# A nanobody interface on a phospholipid transport protein

An aspartate stands out in the binding site, a negative charge set in a loop between valines and leucines. Together with nearby helices and an exposed strand, this loop forms the surface that a 121-residue nanobody is modelled to cover. The target is the phospholipid transport system transporter-binding protein of *Nitrosomonas halophila*.

Target sequence: MTDGLENSVSVADDQLIVDGPILFENVMRVMQAGVVRIGGRRLEVDFTHVTEVDSSAVSMLLEWLRTAQAKGCQLRLVNLPENLRSLIKLYDVVDLLPLDDRNPS

Starting nanobody: QVQLQESGGGLVQAGGSLRLSCAASGRTDSILQVGWFRQAPGTEREFVAAIRWSDGGTYYADSVKGRFTISIDKAKNTVYLQMNSLKPEDTAVYYCAALVLDDSGVLEFYWGQGTQVTVSS

The predicted pose of the binder on its target:
Amino acid sequence: MTDGLENSVSVADDQLIVDGPILFENVMRVMQAGVVRIGGRRLEVDFTHVTEVDSSAVSMLLEWLRTAQAKGCQLRLVNLPENLRSLIKLYDVVDLLPLDDRNPS
Amino acid sequence: QVQLQESGGGLVQAGGSLRLSCAASGRTDSILQVGWFRQAPGTEREFVAAIRWSDGGTYYADSVKGRFTISIDKAKNTVYLQMNSLKPEDTAVYYCAALVLDDSGVLEFYWGQGTQVTVSS
Repeated sequence: MTDGLENSVSVADDQLIVDGPILFENVMRVMQAGVVRIGGRRLEVDFTHVTEVDSSAVSMLLEWLRTAQAKGCQLRLVNLPENLRSLIKLYDVVDLLPLDDRNPS
Repeated sequence: QVQLQESGGGLVQAGGSLRLSCAASGRTDSILQVGWFRQAPGTEREFVAAIRWSDGGTYYADSVKGRFTISIDKAKNTVYLQMNSLKPEDTAVYYCAALVLDDSGVLEFYWGQGTQVTVSS
């Protein structure tokens, strides 16, 4: 069932275009769309038409980075909104590489 | 844009040592982290070690702790992986990878081209 959320994902030759907001209520759909595409040699994700983000978008980025690591995919995110760039910089002292060795507890 | 060039791979006997280098060029002031990954035939790439560009914090996969050391020379924009006590299961193509966030709104995870490490018994 479609929930009426207007995040659209457009796919063309190693490109994923994300439209609309990336917020807590819809981030899982956007995350999954990227994860299924991260399997080739390269993927570019274009954020030009993203209208709004919250901090859940960082979790999405981390999962995309984990998947790119496992698959050997070169991942490029372009036109990031200013507030998402600020959130990424806020986490710059946290490892953004998707590492399982910090999970052995 | 950041370019990564690995070097230092080769053939070595078990118990031996190698030092890998990853020279970064281009917009290196935007690098957040550099890491080493490896891939044996028929497997996915696996994490080996990483170093945070800003403060030199290091992280290691359990399989290499105590044997491998990652380090950075920021003046040369070069990251090193010292591999000691090598075992046949360390045989793989080793890839350098960088996580970069630049001022133009690009977040990118780069791979180098890889360097072969072969450990014979």

Every statement about binding here is a prediction, drawn from structures that are themselves computed rather than measured. Residues are numbered sequentially along each chain, not by an antibody scheme.

The aspartate is target D95, met in the starting model by binder Q33, R52 and Y59. The binder's CDR3 runs along target residues 75 to 80, pairing backbone with backbone, while framework residues F37 and W111 rest against target Q69. Each variant is built from and compared with the working design, the best so far, which is initially the starting nanobody.

## CDR3 along the target's strand and helices

In this binder, L101R is predicted to reduce binding sharply. Binder L101 lies against target I88 and K89, whereas the arginine variant cannot be placed reliably on the target. A likely reason is that a positive charge replaces a hydrophobic contact next to target K89 and R85, which are already positive.

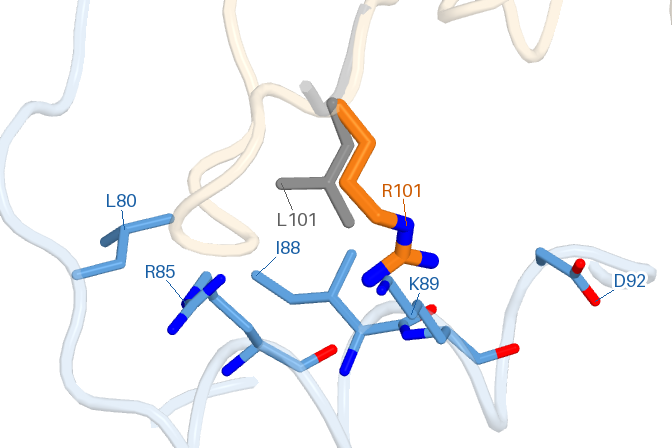
L101R laid onto the working design's pose near target R85, I88 and K89, with the old side chain gray, the new one orange and target residues blue. These views use one predicted model apiece and draw its polar contacts as dashes; only those that persist from model to model count as bonds in the text.

The D103Y variant is expected to be much the weaker binder. Binder D103 hydrogen-bonds to target R85 through its backbone, and with tyrosine no dependable complex emerges. A backbone bond does not explain a side-chain preference, although aspartate may support the CDR3 turn or complement the nearby positive charge.

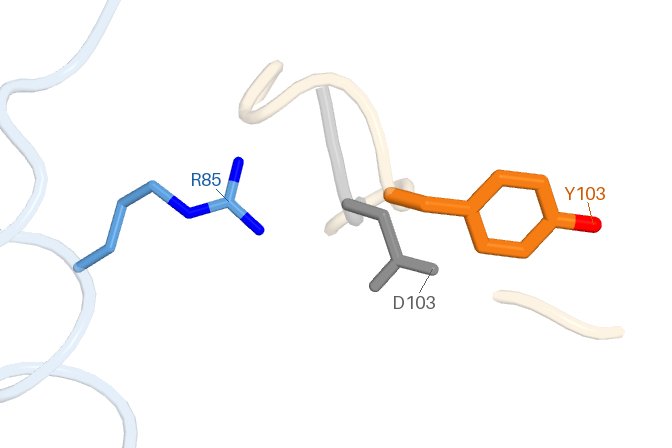
D103Y beside target R85.

Carrying F109Y, the nanobody is predicted to bind about as well as the working design. Binder F109 contacts target L65, Q69 and L97 and pairs with the backbone of L75. Tyrosine keeps the L65 and Q69 contacts, adds a hydrogen bond to Q69, and bonds through its backbone to Q74 instead. Elsewhere, binder L101 gains target R85, but binder Q33 loses D95 and binder E44 loses A70. Gains and losses appear to cancel, and F109 is retained.

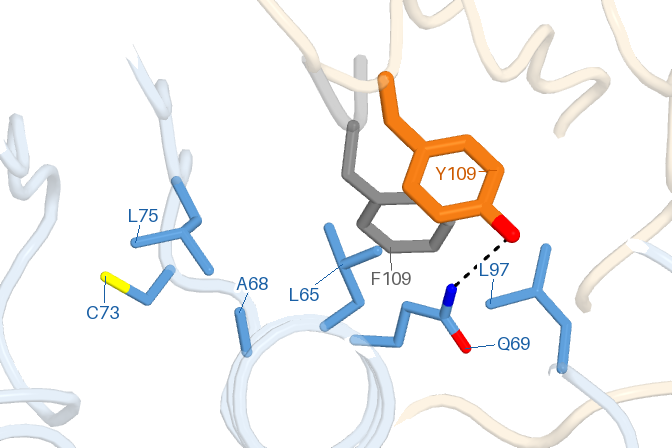
F109Y among target L65, Q69, L75 and L97.

Together, G105S and E108W greatly reduce predicted binding. Binder G105 pairs with the backbone of target N79 and L80, and binder E108 forms a salt bridge with target R76. The variant has no trustworthy bound arrangement. Tryptophan cannot supply the charge pair and serine may restrict the turn, but their effects cannot be separated.

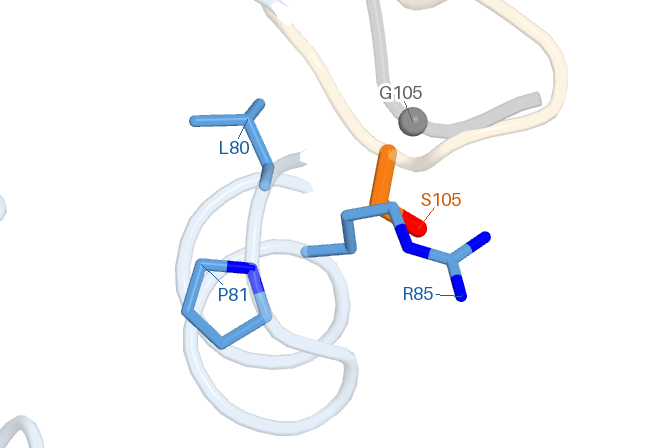
G105S laid onto the working design's pose, near target L80, P81 and R85.

The D103I variant is also modelled as a far weaker binder. No reliable complex remains in which to look for the original backbone bond to target R85. Since both an aromatic and a branched aliphatic residue fare badly, binder position 103 may need aspartate's charge or its aptitude for turns.

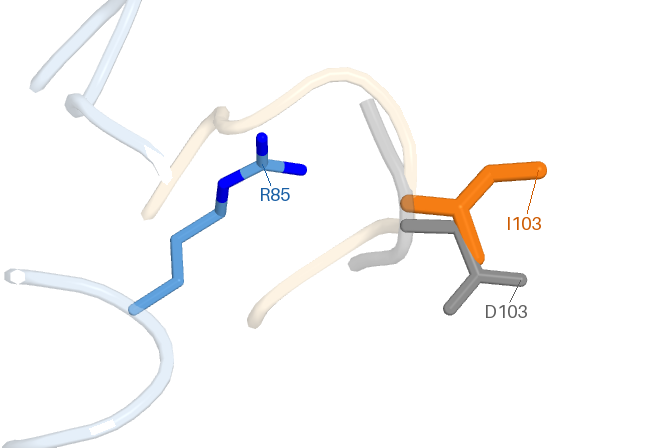
D103I beside target R85.

## CDR1, CDR2 and CDR3 around the target's 85–97 segment

With R52A, the nanobody is expected to bind far more weakly than the working design. Binder R52, in CDR2, forms a salt bridge with target D95, and the alanine variant finds no well-defined position on the target. Alanine has neither the reach nor the charge of arginine, which suggests that this pairing helps anchor the starting interface.

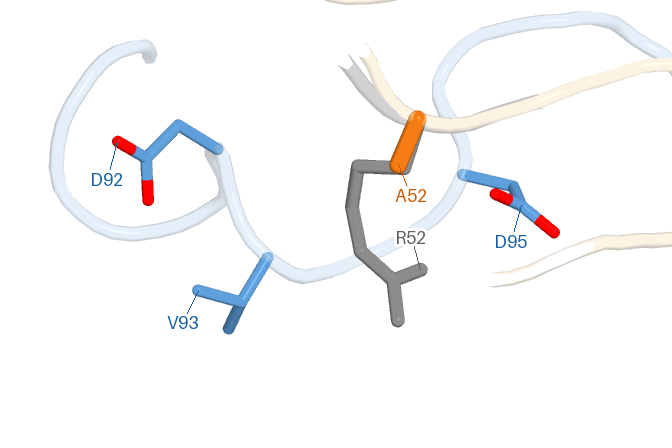
R52A laid onto the working design's pose, facing target D92, V93 and D95.

In CDR3, L101Q strongly reduces computed binding. The leucine's packing against target I88 and K89 gives way to an uncertain complex. Glutamine is neutral, so charge repulsion cannot account for both this result and that of L101R. Loss of a fitted hydrophobic side chain is the simpler shared explanation.

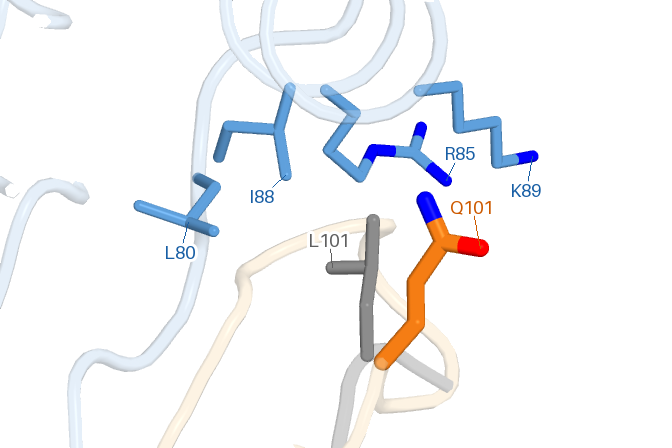
L101Q laid onto the working design's pose, near target R85, I88 and K89.

The variant combining L101I and G105Y is predicted to be much the weaker binder. Its placement is too doubtful to show whether the packing on target I88 and K89 or the pairing with N79 and L80 survives. Isoleucine stays hydrophobic but branches closer to the backbone, while tyrosine adds a ring where there was no side chain. Either could disturb the fit.

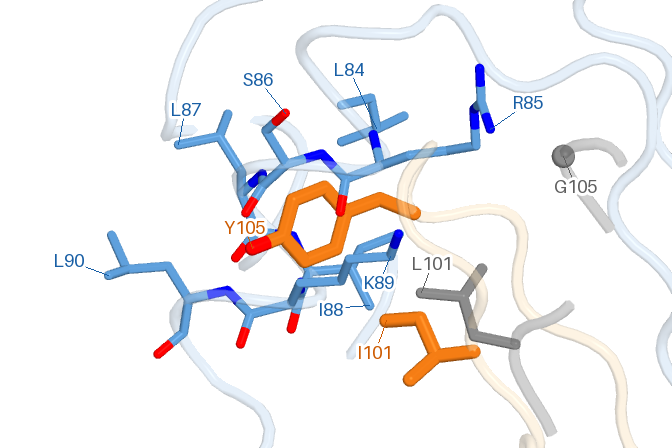
L101I and G105Y laid onto the working design's pose, along the target helix bearing R85, I88 and K89.

Carrying L101P and L107I, the nanobody is expected to fall far below the working design in affinity. Binder L107 both touches target L77 and pairs with its backbone, while binder L101 covers I88 and K89. The variant yields no convincing complex. Proline constrains the main chain and isoleucine reshapes the packing surface, so either might pull CDR3 out of alignment.

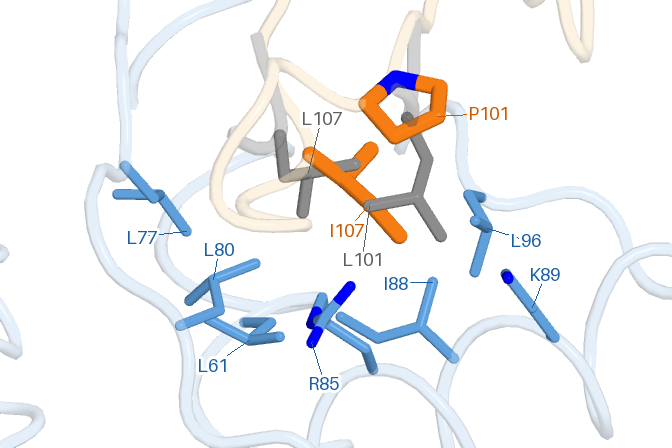
L101P and L107I laid onto the working design's pose, with target L77, L80, I88 and K89.

In CDR1, G35P is predicted to reduce binding severely. Binder G35 only grazes target L97, yet the proline variant has no settled binding mode. So slight a contact does not explain the loss. Proline may instead distort the nanobody's own strand at this position.

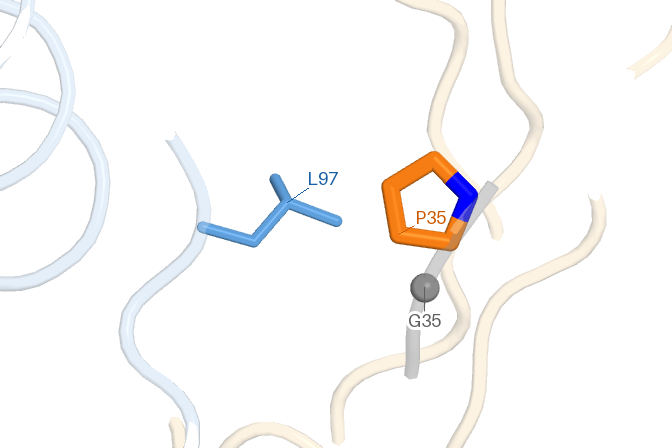
G35P near target L97.

The variant with Q33S and F109R is modelled as much the stronger binder, and it becomes the working design. Binder Q33 contacts target D95 and L97, whereas the smaller serine rests against V94 and hydrogen-bonds to the D95 backbone. At binder position 109, aromatic packing gives way to a salt bridge with target D95 and a hydrogen bond to the L65 backbone, and the main chain now bonds to Q74 instead of L75.

Binder L101 and L107 also gain packing on target R85 and L80 respectively, while framework E44 and R45 lose contacts around target A70 and K71. Serine plausibly leaves D95 free to meet the new arginine, but neither substitution is tested alone, so the credit belongs to the pair.

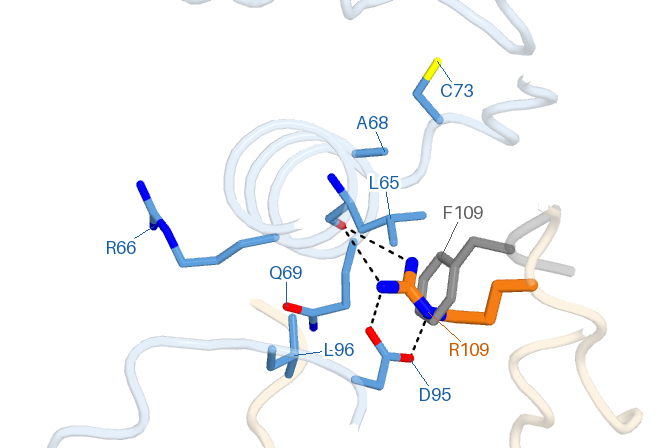
F109R among target L65, Q69, D95 and L96.

## The CDR3 strand and the CDR2 flank

In this new background, G105T greatly reduces predicted binding. Threonine preserves glycine's backbone pairing with target N79 and L80, adds a hydrogen bond to the N79 backbone, and presses against N79, L80 and R85. However, binder D103 loses its bond to target R85, and binder L107 loses contact with L80. A side chain here seems to gain local contacts at the expense of the surrounding loop's fit.

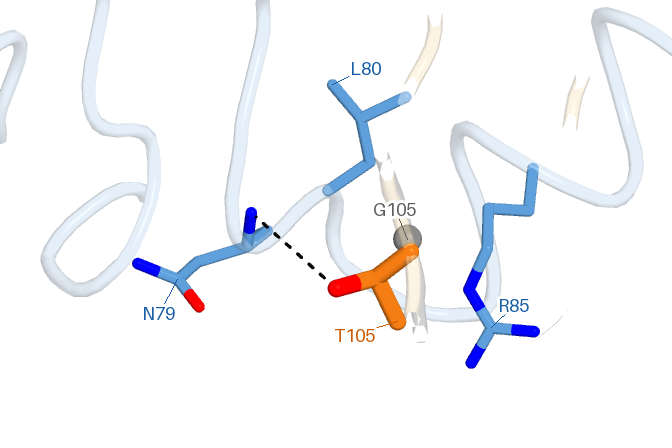
G105T against target N79, L80 and R85.

The variant with Y59F and G105L is expected to be a far weaker binder. Binder position 59 keeps target V94 but exchanges target L99 for L97. Leucine at 105 retains the backbone pairing and meets target L80, E82 and R85, and the nanobody shifts on the target. Binder D103 and L107 lose the same contacts as with G105T, again suggesting crowding, although the missing tyrosine hydroxyl may contribute.

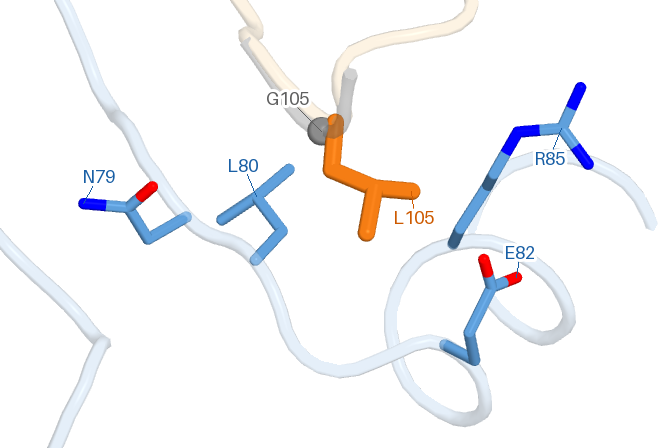
G105L beside target N79, L80, E82 and R85.

With Y59Q and L107F, the nanobody is predicted to bind much less well than the working design. Glutamine keeps the contact with target V94 but loses target L99. Phenylalanine maintains the leucine's contacts with target L77 and L80 and extends to L61, L65 and I88. The ring may be too large for this hydrophobic recess, or the loss of binder Y59 may outweigh it; the contacts do not distinguish the two.

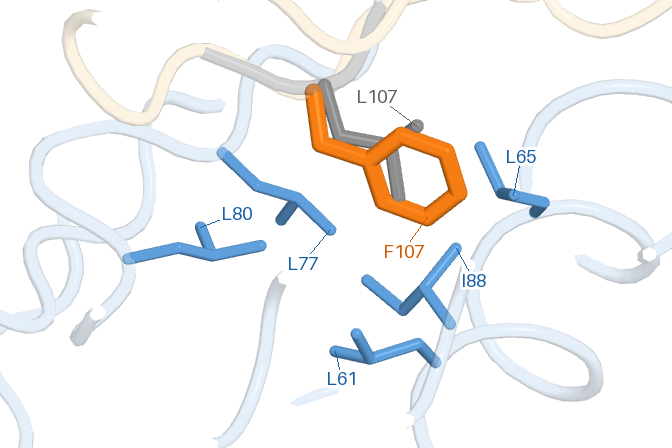
L107F among target L61, L65, L77, L80 and I88.

Together, L99V and R109V sharply reduce modelled binding. Binder position 99 moves from target L65 and D95 to L96 and L97, while valine at 109 touches target P98 and makes none of the arginine's polar bonds. The nanobody is repositioned, with its L32 and S33 reaching target V93 and its F37 leaving Q69. Losing the D95 salt bridge is a plausible cause, though the shorter side chain at 99 may share the responsibility.

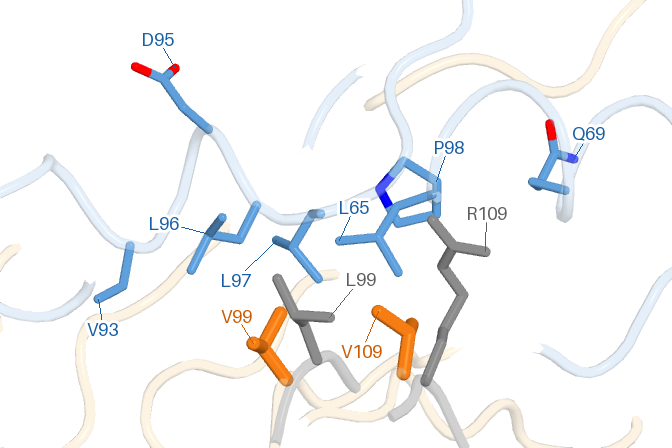
L99V and R109V near target L65, D95, L96, L97 and P98.

The G57A variant is predicted to be the stronger binder and becomes the working design. Neither glycine nor alanine at this CDR2 position makes a persistent contact with the target, so direct contacts do not explain the gain. Alanine permits fewer backbone conformations and may steady the loop that carries binder R52 and Y59.

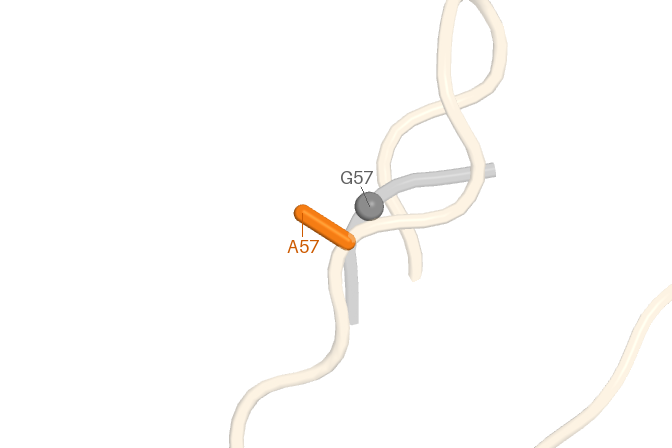
G57A, with no target residue close enough to be drawn.

Carrying S33A and L107F, the nanobody is expected to be a much weaker binder than the working design. Alanine loses serine's packing on target V94 and its bond to the D95 backbone, and only brushes V93 and L97. Phenylalanine again reaches beyond target L77 to L61, L65, L80 and I88. Contacts along the target loop rearrange: binder F37 and F47 leave L96, which binder L99 now meets, and binder R52 gains V93 but loses its bond to the D92 backbone. Either substitution could be responsible, although L107F has now accompanied a large predicted loss with two different partners.

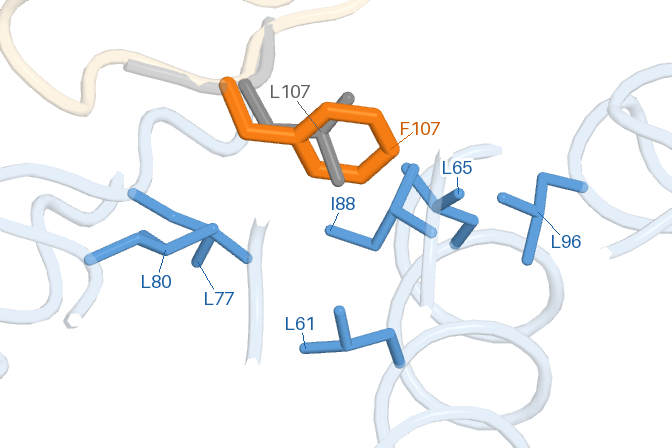
L107F surrounded by target L61, L65, L77, L80, I88 and L96.

## The interface as a whole

The best design overall carries Q33S, G57A and F109R, and is predicted to bind far more strongly than the starting nanobody.

Final sequence: QVQLQESGGGLVQAGGSLRLSCAASGRTDSILSVGWFRQAPGTEREFVAAIRWSDGATYYADSVKGRFTISIDKAKNTVYLQMNSLKPEDTAVYYCAALVLDDSGVLERYWGQGTQVTVSS

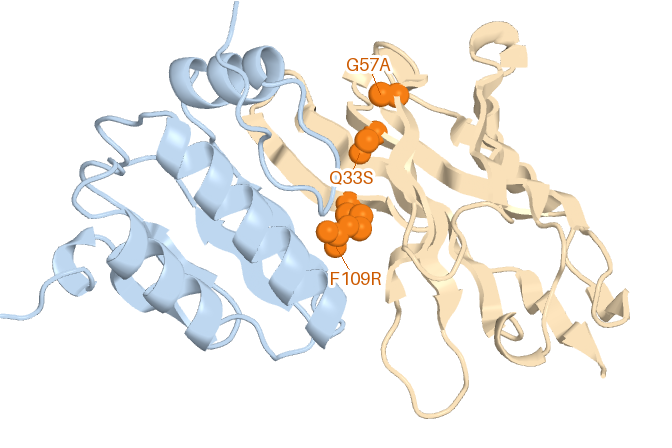
The final complex, with the target pale blue, the binder pale orange and the side chains that differ from the start as orange spheres.

In this confidently modelled interface, binder R109 pairs with target D95, while binder R52 now pairs with target D92. The predictions thus favor long, positive side chains facing the loop's aspartates, with a small hydrogen-bonding serine at 33 accompanying R109. They also favor alanine over glycine at 57, outside the contact surface. Binder F37, F47 and Y59 cover the loop's hydrophobic residues and binder L99 lies against target L65, though none of these is tested alone.

Along the target strand, the predictions favor a CDR3 that keeps its backbone pairing and its shape: leucine at 101 against target I88 and K89, aspartate at 103 by R85, and glycine at 105 against N79 and L80. Binder L107 on target L77 and binder E108 opposite R76 also appear worth keeping, on the weaker evidence of paired substitutions. The changes to avoid are polar residues at 101, bulky hydrophobic ones at 103, side chains at 105, removal of the arginine at 52, and proline at 35, with caution also over shortening R109 or enlarging L107. On this target, the predictions reward matched charges and an undisturbed CDR3 more consistently than added bulk.